Mutating a nanobody against Vibrio PrtN

A glutamate on one helix of the pyocin activator protein PrtN, from Vibrio, stands out at this site: the starting nanobody meets it with a hydrogen bond, a salt bridge and a leucine laid alongside. All structures and outcomes here are computed, and none has been tested experimentally.

Target, possibly one domain of the protein: MNEQALKKRIVLVTQQYGAEIPVKNICQRYFNCSVKTANERIKARTFALPAFRTTGTNSGDFFVAAEDLAELIETQRANAKAEWEAANSIH

Starting nanobody: QVQLVESGGGSVQAGGSLRLSCAASGSILNIYRMGWYRQAPGKQRELVAAISSLGRTKYADFVKGRFTISRDNAKNTVYLQMNSLKPEDTAVYYCKAGAINLRGNLELYDYWGQGTQVTVSS

Modelled complex:
């Protein structure tokens, strides 16, 4: 993982969504699922990112940290670029 | 302000093991990456190992499976287990944390520990 690329992604994600990001705001875009499905995955410990509630109870919205979403996005971007470069013979 | 407190350095015979610890304290920021660097006399400081908040690791090529980085997010602490130590591993080992200050202007900060000496005798 390129550290400068990760730093840039962290800034962009935080500017767009804030530091603590409601899962309901990102579940369709990044995980192609409803908020209901995302919540089920979080409770089952199968969601792709660590998620937490800010209420200290078992109710309320789930959030993810911006830096964690940024790392996921940057990892996927870097992997896709490497695959594109292999297919296009750019090294 | 974030302070990094390193421990676990010392002297050991070749083939031995040491475990370094680095605990982050103070005004806690979002720490996205922690790691270890080392610097031997007359050489540039170099990455040894790093670990992200999601647990992704990176190792320098010279580690060759001898060192393992791990973290305890609840304690904001990172560990470096160093096995099969060689005299060429002798250096000052520094902890580094990458953190985000989310108040005011978005700023990314690097914090460094004071360093801990590791000496490996033949």
């Amino acid at each position: 993982m390129n550290e400068q690329a990760l730093k840039k992604r962290i800034v962009l994600v935080t500017q767009q969504y804030g530091a603590e990001i409601p899962v309901k705001n990102i579940c369709q875009r990044y995980f192609n699922c409803s908020v209901k499905t995302a919540n089920e995955r979080i409770k089952a410990r199968t969601f792709a990112l660590p998620a937490f509630r800010t209420t200290g109870t078992n109710s309320g919205d789930f959030f993810v940290a911006a830096e964690d979403l940024a790392e996921l996005i940057e990892t996927q971007r870097a992997n896709a670029k490497a695959e594109w470069e292999a297919a296009n013979s750019i090294h | 302000q974030v302070q990094l407190v390193e421990s676990g350095g010392g002297s050991v015979q070749a083939g031995g093991s040491l475990r370094l610890s680095c605990a982050a304290s103070g005004s806690i920021l979002n720490i996205y990456r922690m790691g270890w660097y080392r610097q031997a006399p007359g050489k540039q400081r170099e990455l040894v190992a790093a670990i992200s908040s999601l647990g992704r690791t990176k190792y320098a090529d010279f580690v060759k499976g001898r060192f393992t980085i791990s973290r305890d997010n609840a304690k904001n602490t990172v560990y470096l287990q160093m096995n099969s130590l060689k005299p060429e591993d002798t250096a000052v080992y520094y902890c580094k944390a990458g953190a985000i200050n989310l108040r005011g202007n978005l700023e990314l900060y690097d914090y460094w520990g004071q360093g801990t000496q590791v000496t490996v005798s033949s």

Numbering is sequential along each chain, with no antibody scheme. The glutamate is the target's Glu71, which forms an acidic stretch with Glu67 and Asp68, facing mainly CDR2. The target's first helix offers Glu3, Lys7, Ile10, Val11 and Thr14 to CDR1 and CDR3. Every mutation is in the nanobody, and each variant is built on and compared with the working design, the best so far.

The Ile100→Arg variant is predicted to bind worse. Ile100, in CDR3, only grazes the target's Ile10, and with arginine no reliable complex emerges. A long, charged side chain may be awkward beside that hydrophobic spot.

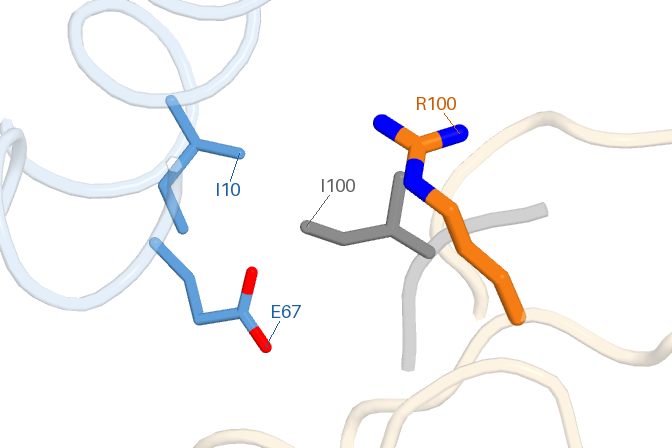
Ile100→Arg laid onto the earlier pose near the target's Ile10 and Glu67, with the old side chain gray, the new one orange and target residues blue. These views use one predicted model apiece and draw its polar contacts as dashes; some don't hold up in repeat predictions, and the text doesn't count them.

With Tyr32→Phe + Arg56→Ser + Leu108→Phe, the nanobody is expected to bind much more tightly, and this becomes the working design. In CDR1, Phe32 keeps the tyrosine's contacts with the target's Lys7, Ile10 and Glu67 and adds Leu6. In CDR3, Phe108 covers the target's Ile10 as well as Lys7 and Val11. In CDR2, Ser56 gives up the arginine's salt bridge to Glu71. Elsewhere, the nanobody's Arg33 pairs with the target's Glu3, while its Asp110 loses Lys7. Fuller hydrophobic cover of the first helix may explain the gain, but no one mutation can take the credit.

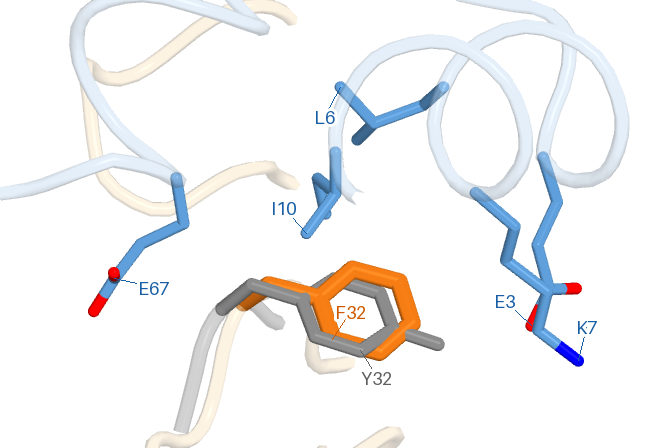
Tyr32→Phe with the target's Glu3, Leu6, Lys7, Ile10 and Glu67.

If Phe32→Ser + Leu54→Met + Arg103→Gly were made, binding would probably be badly compromised. No convincing pose is found. The mutations remove the ring against the target's first helix, replace the CDR2 leucine lying on its Leu49, Pro50, Asp68 and Glu71, and delete a CDR3 salt bridge to its Glu20. Any of these could matter.

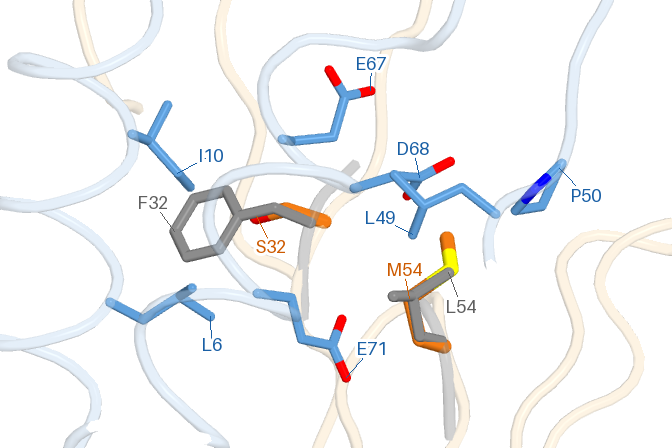
Leu54→Met and Phe32→Ser laid onto the earlier pose, near the target's Leu6, Ile10, Leu49, Pro50 and Glu71.

The Ser52→Ile + Ser53→Asn + Ile100→Lys variant is predicted to bind far worse. Ser52 only brushes the target's Glu71, Ser53 hydrogen-bonds to its Asp68, and Ile100 now rests on its Ile10. The variant has no dependable pose. Lysine at 100 echoes the earlier arginine, though crowding in CDR2 could also contribute.

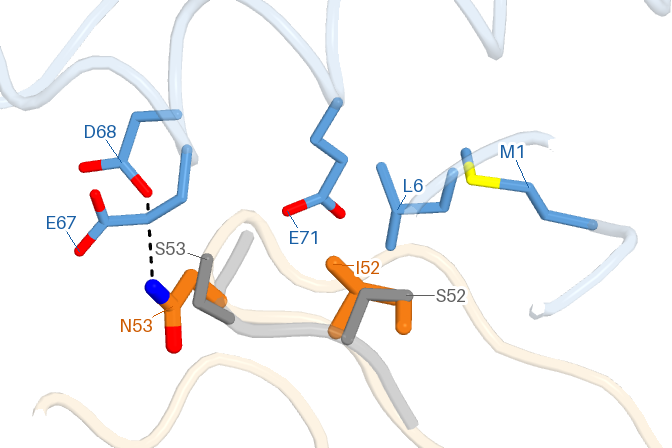
Ser52→Ile and Ser53→Asn with the target's Met1, Leu6, Glu67, Asp68 and Glu71.

With Phe32→Arg + Leu54→Phe + Phe108→Leu, the nanobody is expected to bind much less tightly. Both rings on the target's Lys7 and Ile10 disappear, and a bulkier side chain replaces the leucine by its Pro50. The complex cannot be placed with confidence. Arginine so near the target's Lys7 may add repulsion to the lost packing.

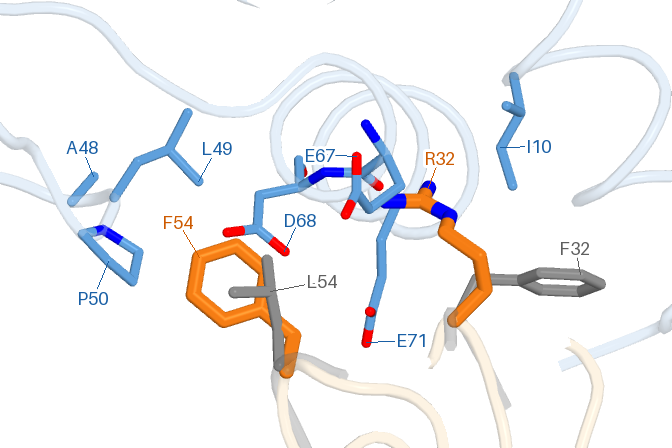
Phe32→Arg and Leu54→Phe laid onto the earlier pose, near the target's Ile10, Leu49, Pro50, Glu67 and Glu71.

If Ser53→Asp + Thr57→Asp + Ile100→Lys were made, binding would probably suffer severely. Thr57 has no steady target contact, but Ser53 bonds to the target's Asp68, which an aspartate would be expected to repel. Lysine again replaces the isoleucine on the target's Ile10. With no reliable pose, these effects cannot be separated.

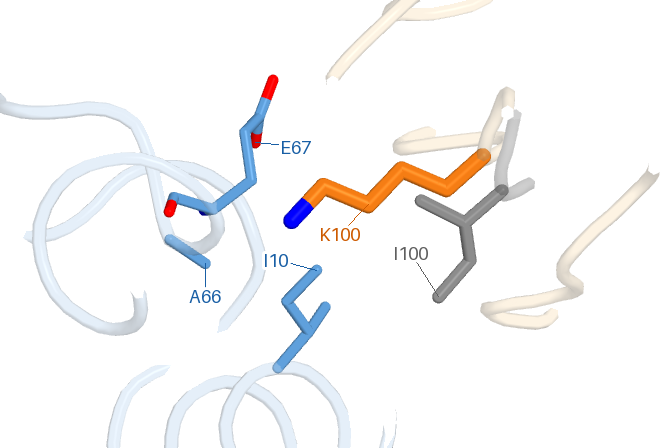
Ile100→Lys laid onto the earlier pose, beside the target's Ile10, Ala66 and Glu67.

The Leu54→Gly + Leu106→Gln + Phe108→Leu variant binds far worse in the prediction. Glycine removes the side chain against the target's Leu49 and Pro50, glutamine puts a polar group on its Thr14 and Gln15, and leucine shrinks the cover over its Ile10. No clear pose results, plausibly because hydrophobic contact is thinned across the site.

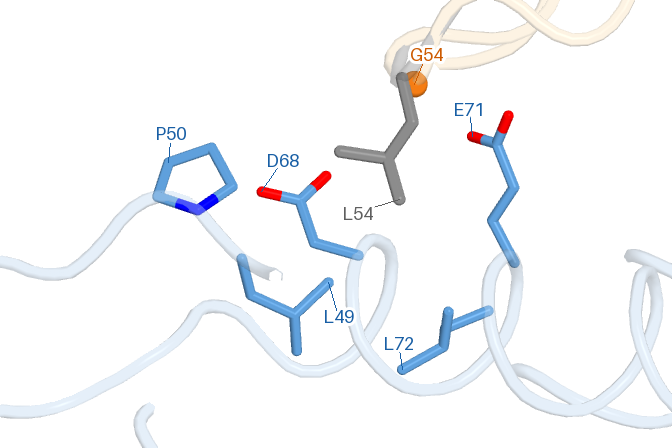
Leu54→Gly laid onto the earlier pose, near the target's Leu49, Pro50, Asp68, Glu71 and Leu72.

With Arg33→Gln, the nanobody is expected to bind about as tightly, and the working design stays. The CDR1 arginine's salt bridge to the target's Glu3 gives way to a faint touch, and the nanobody's Phe32 slips off Leu6. That bridge seems dispensable, as charge pairs exposed to water often are.

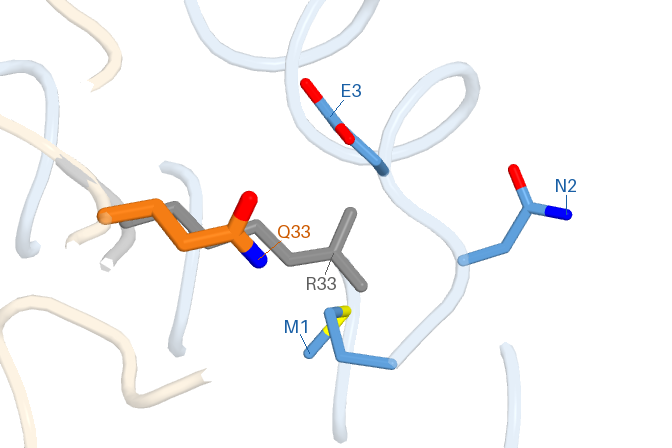
Arg33→Gln with the target's Met1, Asn2 and Glu3.

If Phe32→Tyr + Ser52→Leu + Leu102→Phe were made, binding would probably improve, so this becomes the working design. Tyr32 keeps the ring's contacts and adds a hydrogen bond to the target's Glu3. Leu52 reaches the target's Met1, Leu6 and Glu71. In CDR3, Phe102 retains the leucine's contacts with the target's Thr14 and Ala19 and extends to Glu67. All three add contact, so this variant alone cannot say which helps.

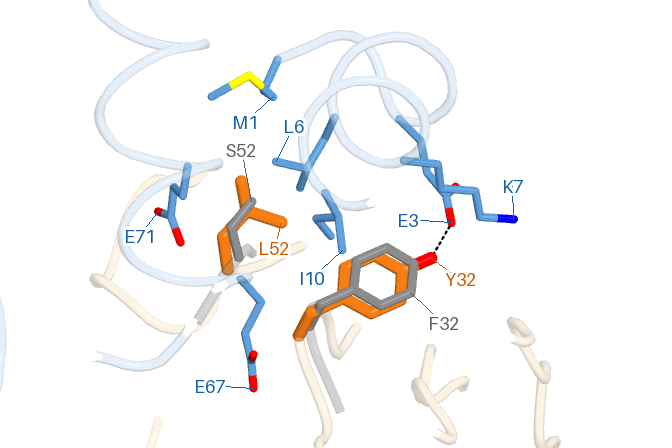
Phe32→Tyr and Ser52→Leu with the target's Met1, Glu3, Leu6, Lys7, Ile10, Glu67 and Glu71.

The Arg33→Gly + Ser53→Gly + Phe108→Trp variant is predicted to bind much worse, with no trustworthy pose. It loses the side chains that bond to the target's Glu3 and Asp68, and puts a larger ring on its Lys7, Ile10 and Val11. The glycines may loosen their loops, or the tryptophan may not fit.

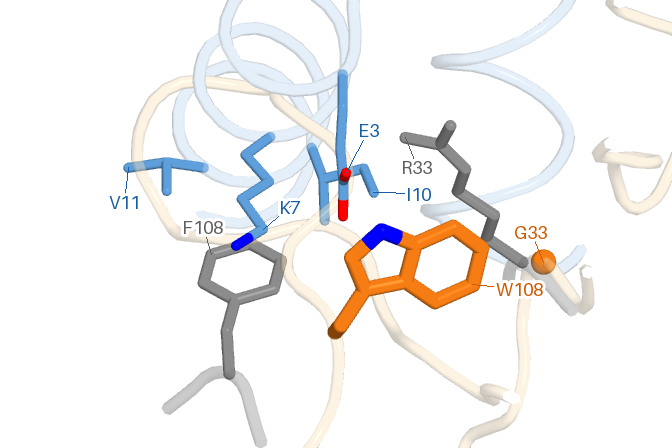
Phe108→Trp and Arg33→Gly laid onto the earlier pose, near the target's Glu3, Lys7, Ile10 and Val11.

With Ser53→Asn, the nanobody is expected to bind about as tightly, and the mutation is not kept. Asparagine preserves both the hydrogen bond to the target's Asp68 and the backbone bond to its Glu71. Nearby, the nanobody's Leu54 gains Leu72 and its Asn30 loses a bond to Glu67. Either small, neutral hydrogen-bond donor appears to serve.

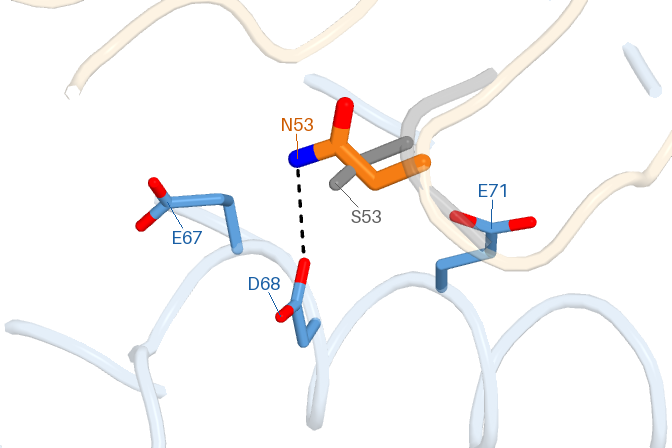
Ser53→Asn with the target's Glu67, Asp68 and Glu71.

If Leu52→Arg were made, binding would probably be compromised. Arginine keeps the leucine's contacts with the target's Met1, Leu6 and Glu71 and even adds a hydrogen bond to the Met1 backbone, so the contacts do not explain the decline. It forms no salt bridge with Glu71, and may be paying to bury an unpaired charge.

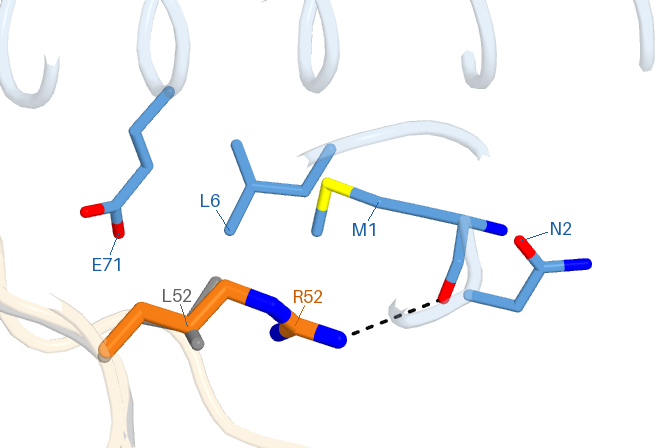
Leu52→Arg with the target's Met1, Asn2, Leu6 and Glu71.

The Phe108→Tyr variant is predicted to bind far worse. One added hydroxyl on the ring that covers the target's Lys7, Ile10 and Val11 is enough to leave the pose unresolved. Presumably this largely hydrophobic patch offers it too little room, or no partner to replace water.

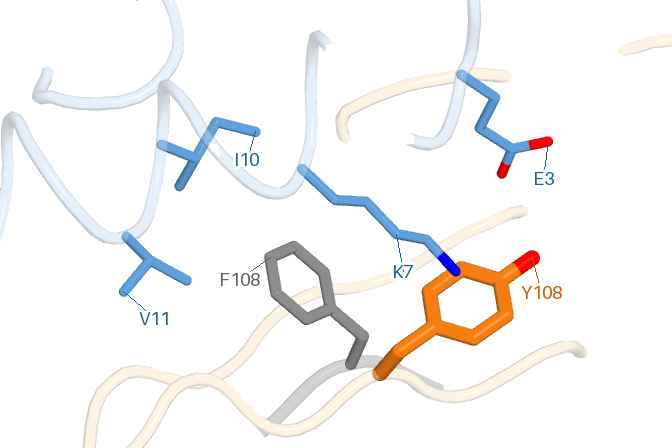
Phe108→Tyr laid onto the earlier pose, near the target's Glu3, Lys7, Ile10 and Val11.

With Tyr32→Leu, the nanobody is expected to bind much less tightly. Tyrosine spans the target's Leu6, Lys7, Ile10 and Glu67 and bonds to its Glu3, whereas leucine yields no convincing complex. Hydrophobicity alone seems insufficient, and it may take a broad, flat ring to bridge the two helices.

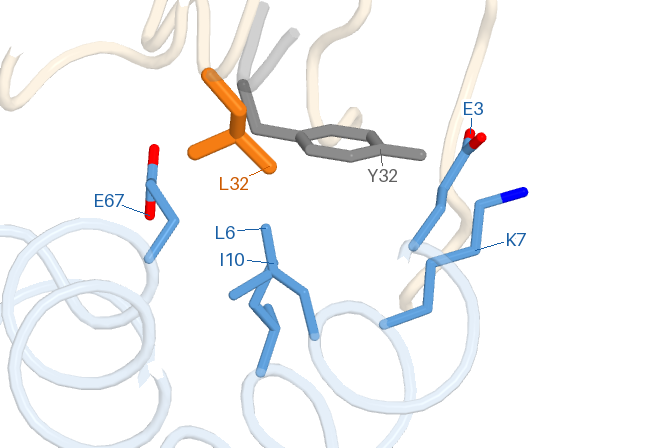
Tyr32→Leu with the target's Glu3, Leu6, Lys7, Ile10 and Glu67.

If Tyr32→Val + Leu52→Ile + Phe108→Tyr were made, binding would probably be greatly weakened. Again the pose is uncertain. Tyr108 is already damaging alone, and valine removes the ring between the target's helices, so little can be learned about isoleucine beside its Met1 and Glu71.

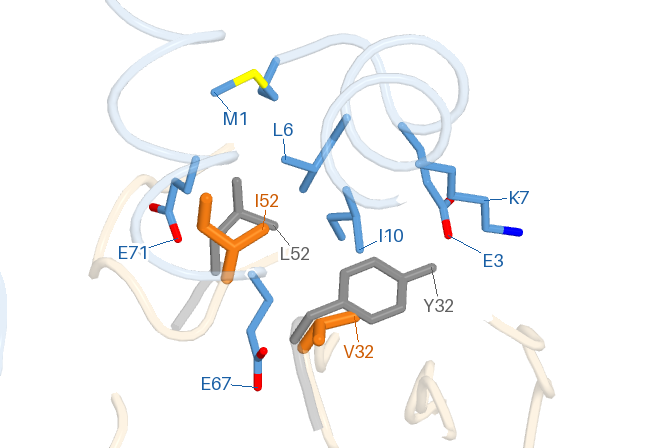
Tyr32→Val and Leu52→Ile laid onto the earlier pose, near the target's Met1, Leu6, Ile10, Glu67 and Glu71.

The Leu54→Tyr variant binds much worse in the prediction. Tyrosine still lies against the target's Leu49, Pro50, Asp68 and Glu71, but the backbone hydrogen bond from this position to Glu71 is gone. The larger ring may push CDR2 out of line, although one lost bond is a thin explanation for so large a drop.

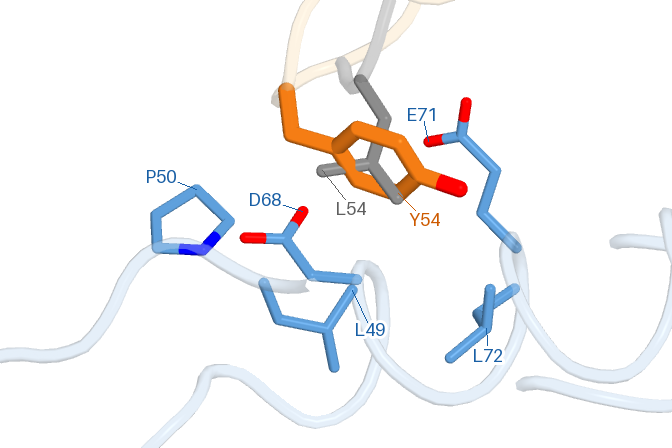
Leu54→Tyr with the target's Leu49, Pro50, Asp68, Glu71 and Leu72.

With Leu52→Ser, the nanobody is expected to bind more tightly, and this reversion becomes the working design. Serine gives up the target's Met1 and Leu6 and touches only Glu71. In exchange, the nanobody's Gly55 gains a backbone bond to Glu71, its Ser56 settles against Met1, and its Arg33 bonds to the Met1 backbone, though its Asn30 loses the bond to Glu67. A small residue probably lets CDR2 sit closer, which fits serine outperforming leucine and leucine outperforming arginine.

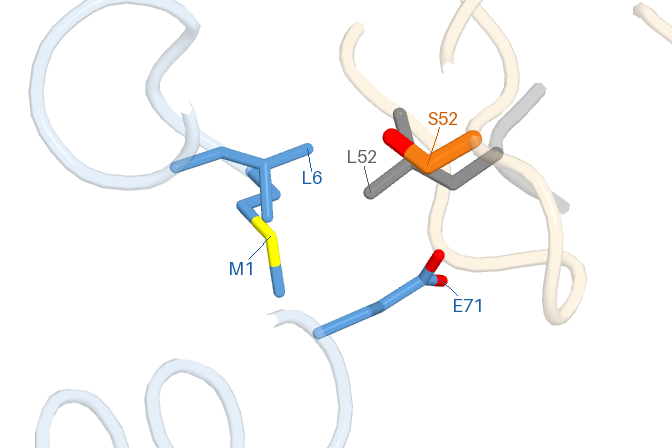
Leu52→Ser with the target's Met1, Leu6 and Glu71.

If Tyr32→Asn were made, binding would probably be severely compromised. Asparagine just skims the target's Ile10 and Glu67, with no hold on Glu3, Leu6 or Lys7. The nanobody's neighboring Arg33 also loses Met1 and Glu3, suggesting that the ring helps position this part of CDR1.

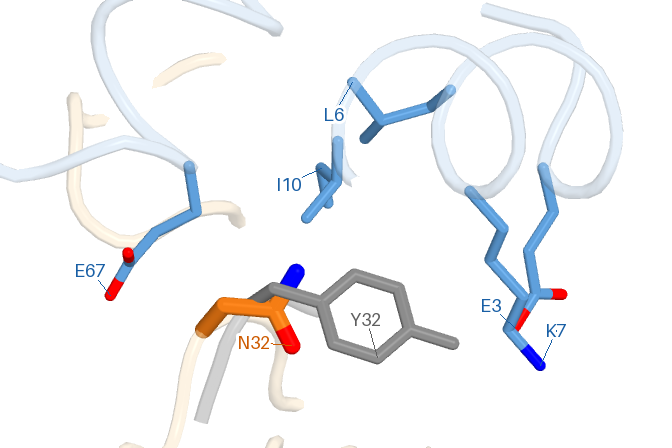
Tyr32→Asn with the target's Glu3, Leu6, Lys7, Ile10 and Glu67.

The Tyr32→Phe variant is predicted to bind about as well, so tyrosine stays. Phenylalanine loses the hydrogen bond to the target's Glu3 but keeps Leu6, Lys7, Ile10 and Glu67, so the ring appears to matter far more than the hydroxyl. With Leu52 also shown to be unnecessary, this points to Phe102 as the source of the gain when the three arrived together.

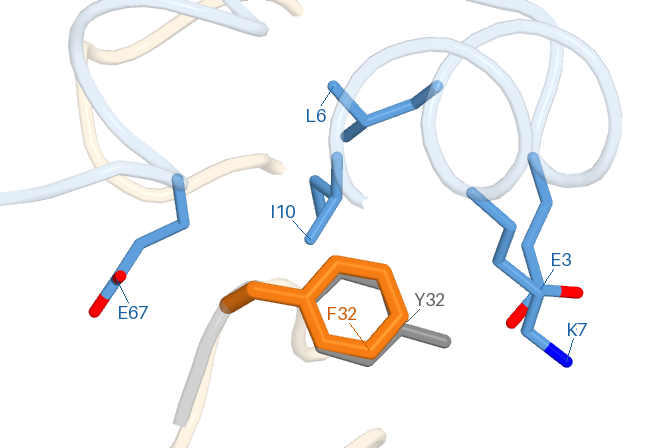
Tyr32→Phe with the target's Glu3, Leu6, Lys7, Ile10 and Glu67.

The best design overall is the one produced by Leu52→Ser. It differs from the start by Arg56→Ser + Leu102→Phe + Leu108→Phe and is predicted to bind far better, with moderate confidence in the modelled interface.

Final nanobody: QVQLVESGGGSVQAGGSLRLSCAASGSILNIYRMGWYRQAPGKQRELVAAISSLGSTKYADFVKGRFTISRDNAKNTVYLQMNSLKPEDTAVYYCKAGAINFRGNLEFYDYWGQGTQVTVSS

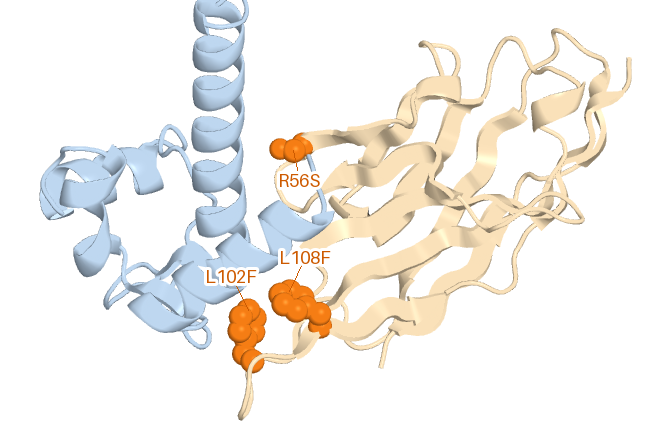
The final complex, with the target pale blue, the nanobody pale orange and side chains that differ from the start as orange spheres.

The predictions favor a binder that covers the target's first helix with hydrophobic side chains. That means Tyr or Phe at nanobody position 32, between the target's Ile10 and Glu67, and Phe at 108, over its Lys7, Ile10 and Val11. Ile100 beside the target's Ile10 and Phe102 on its Thr14, Ala19 and Ala66 complete the cover.

Around the target's Glu71, they favor a compact CDR2 that hydrogen-bonds largely through its backbone: Ser at 52, Ser or Asn at 53 facing Asp68, and Leu at 54 against Pro50. Ser56 bonds to the target's Glu71 and Thr75 in the final model, though its mutation is never tried alone. The salt bridges from the nanobody's Arg33 and original Arg56 appear optional. The things to avoid are a non-aromatic residue at 32, bulk at 52, tyrosine at 54 or 108, and a positive charge at 100.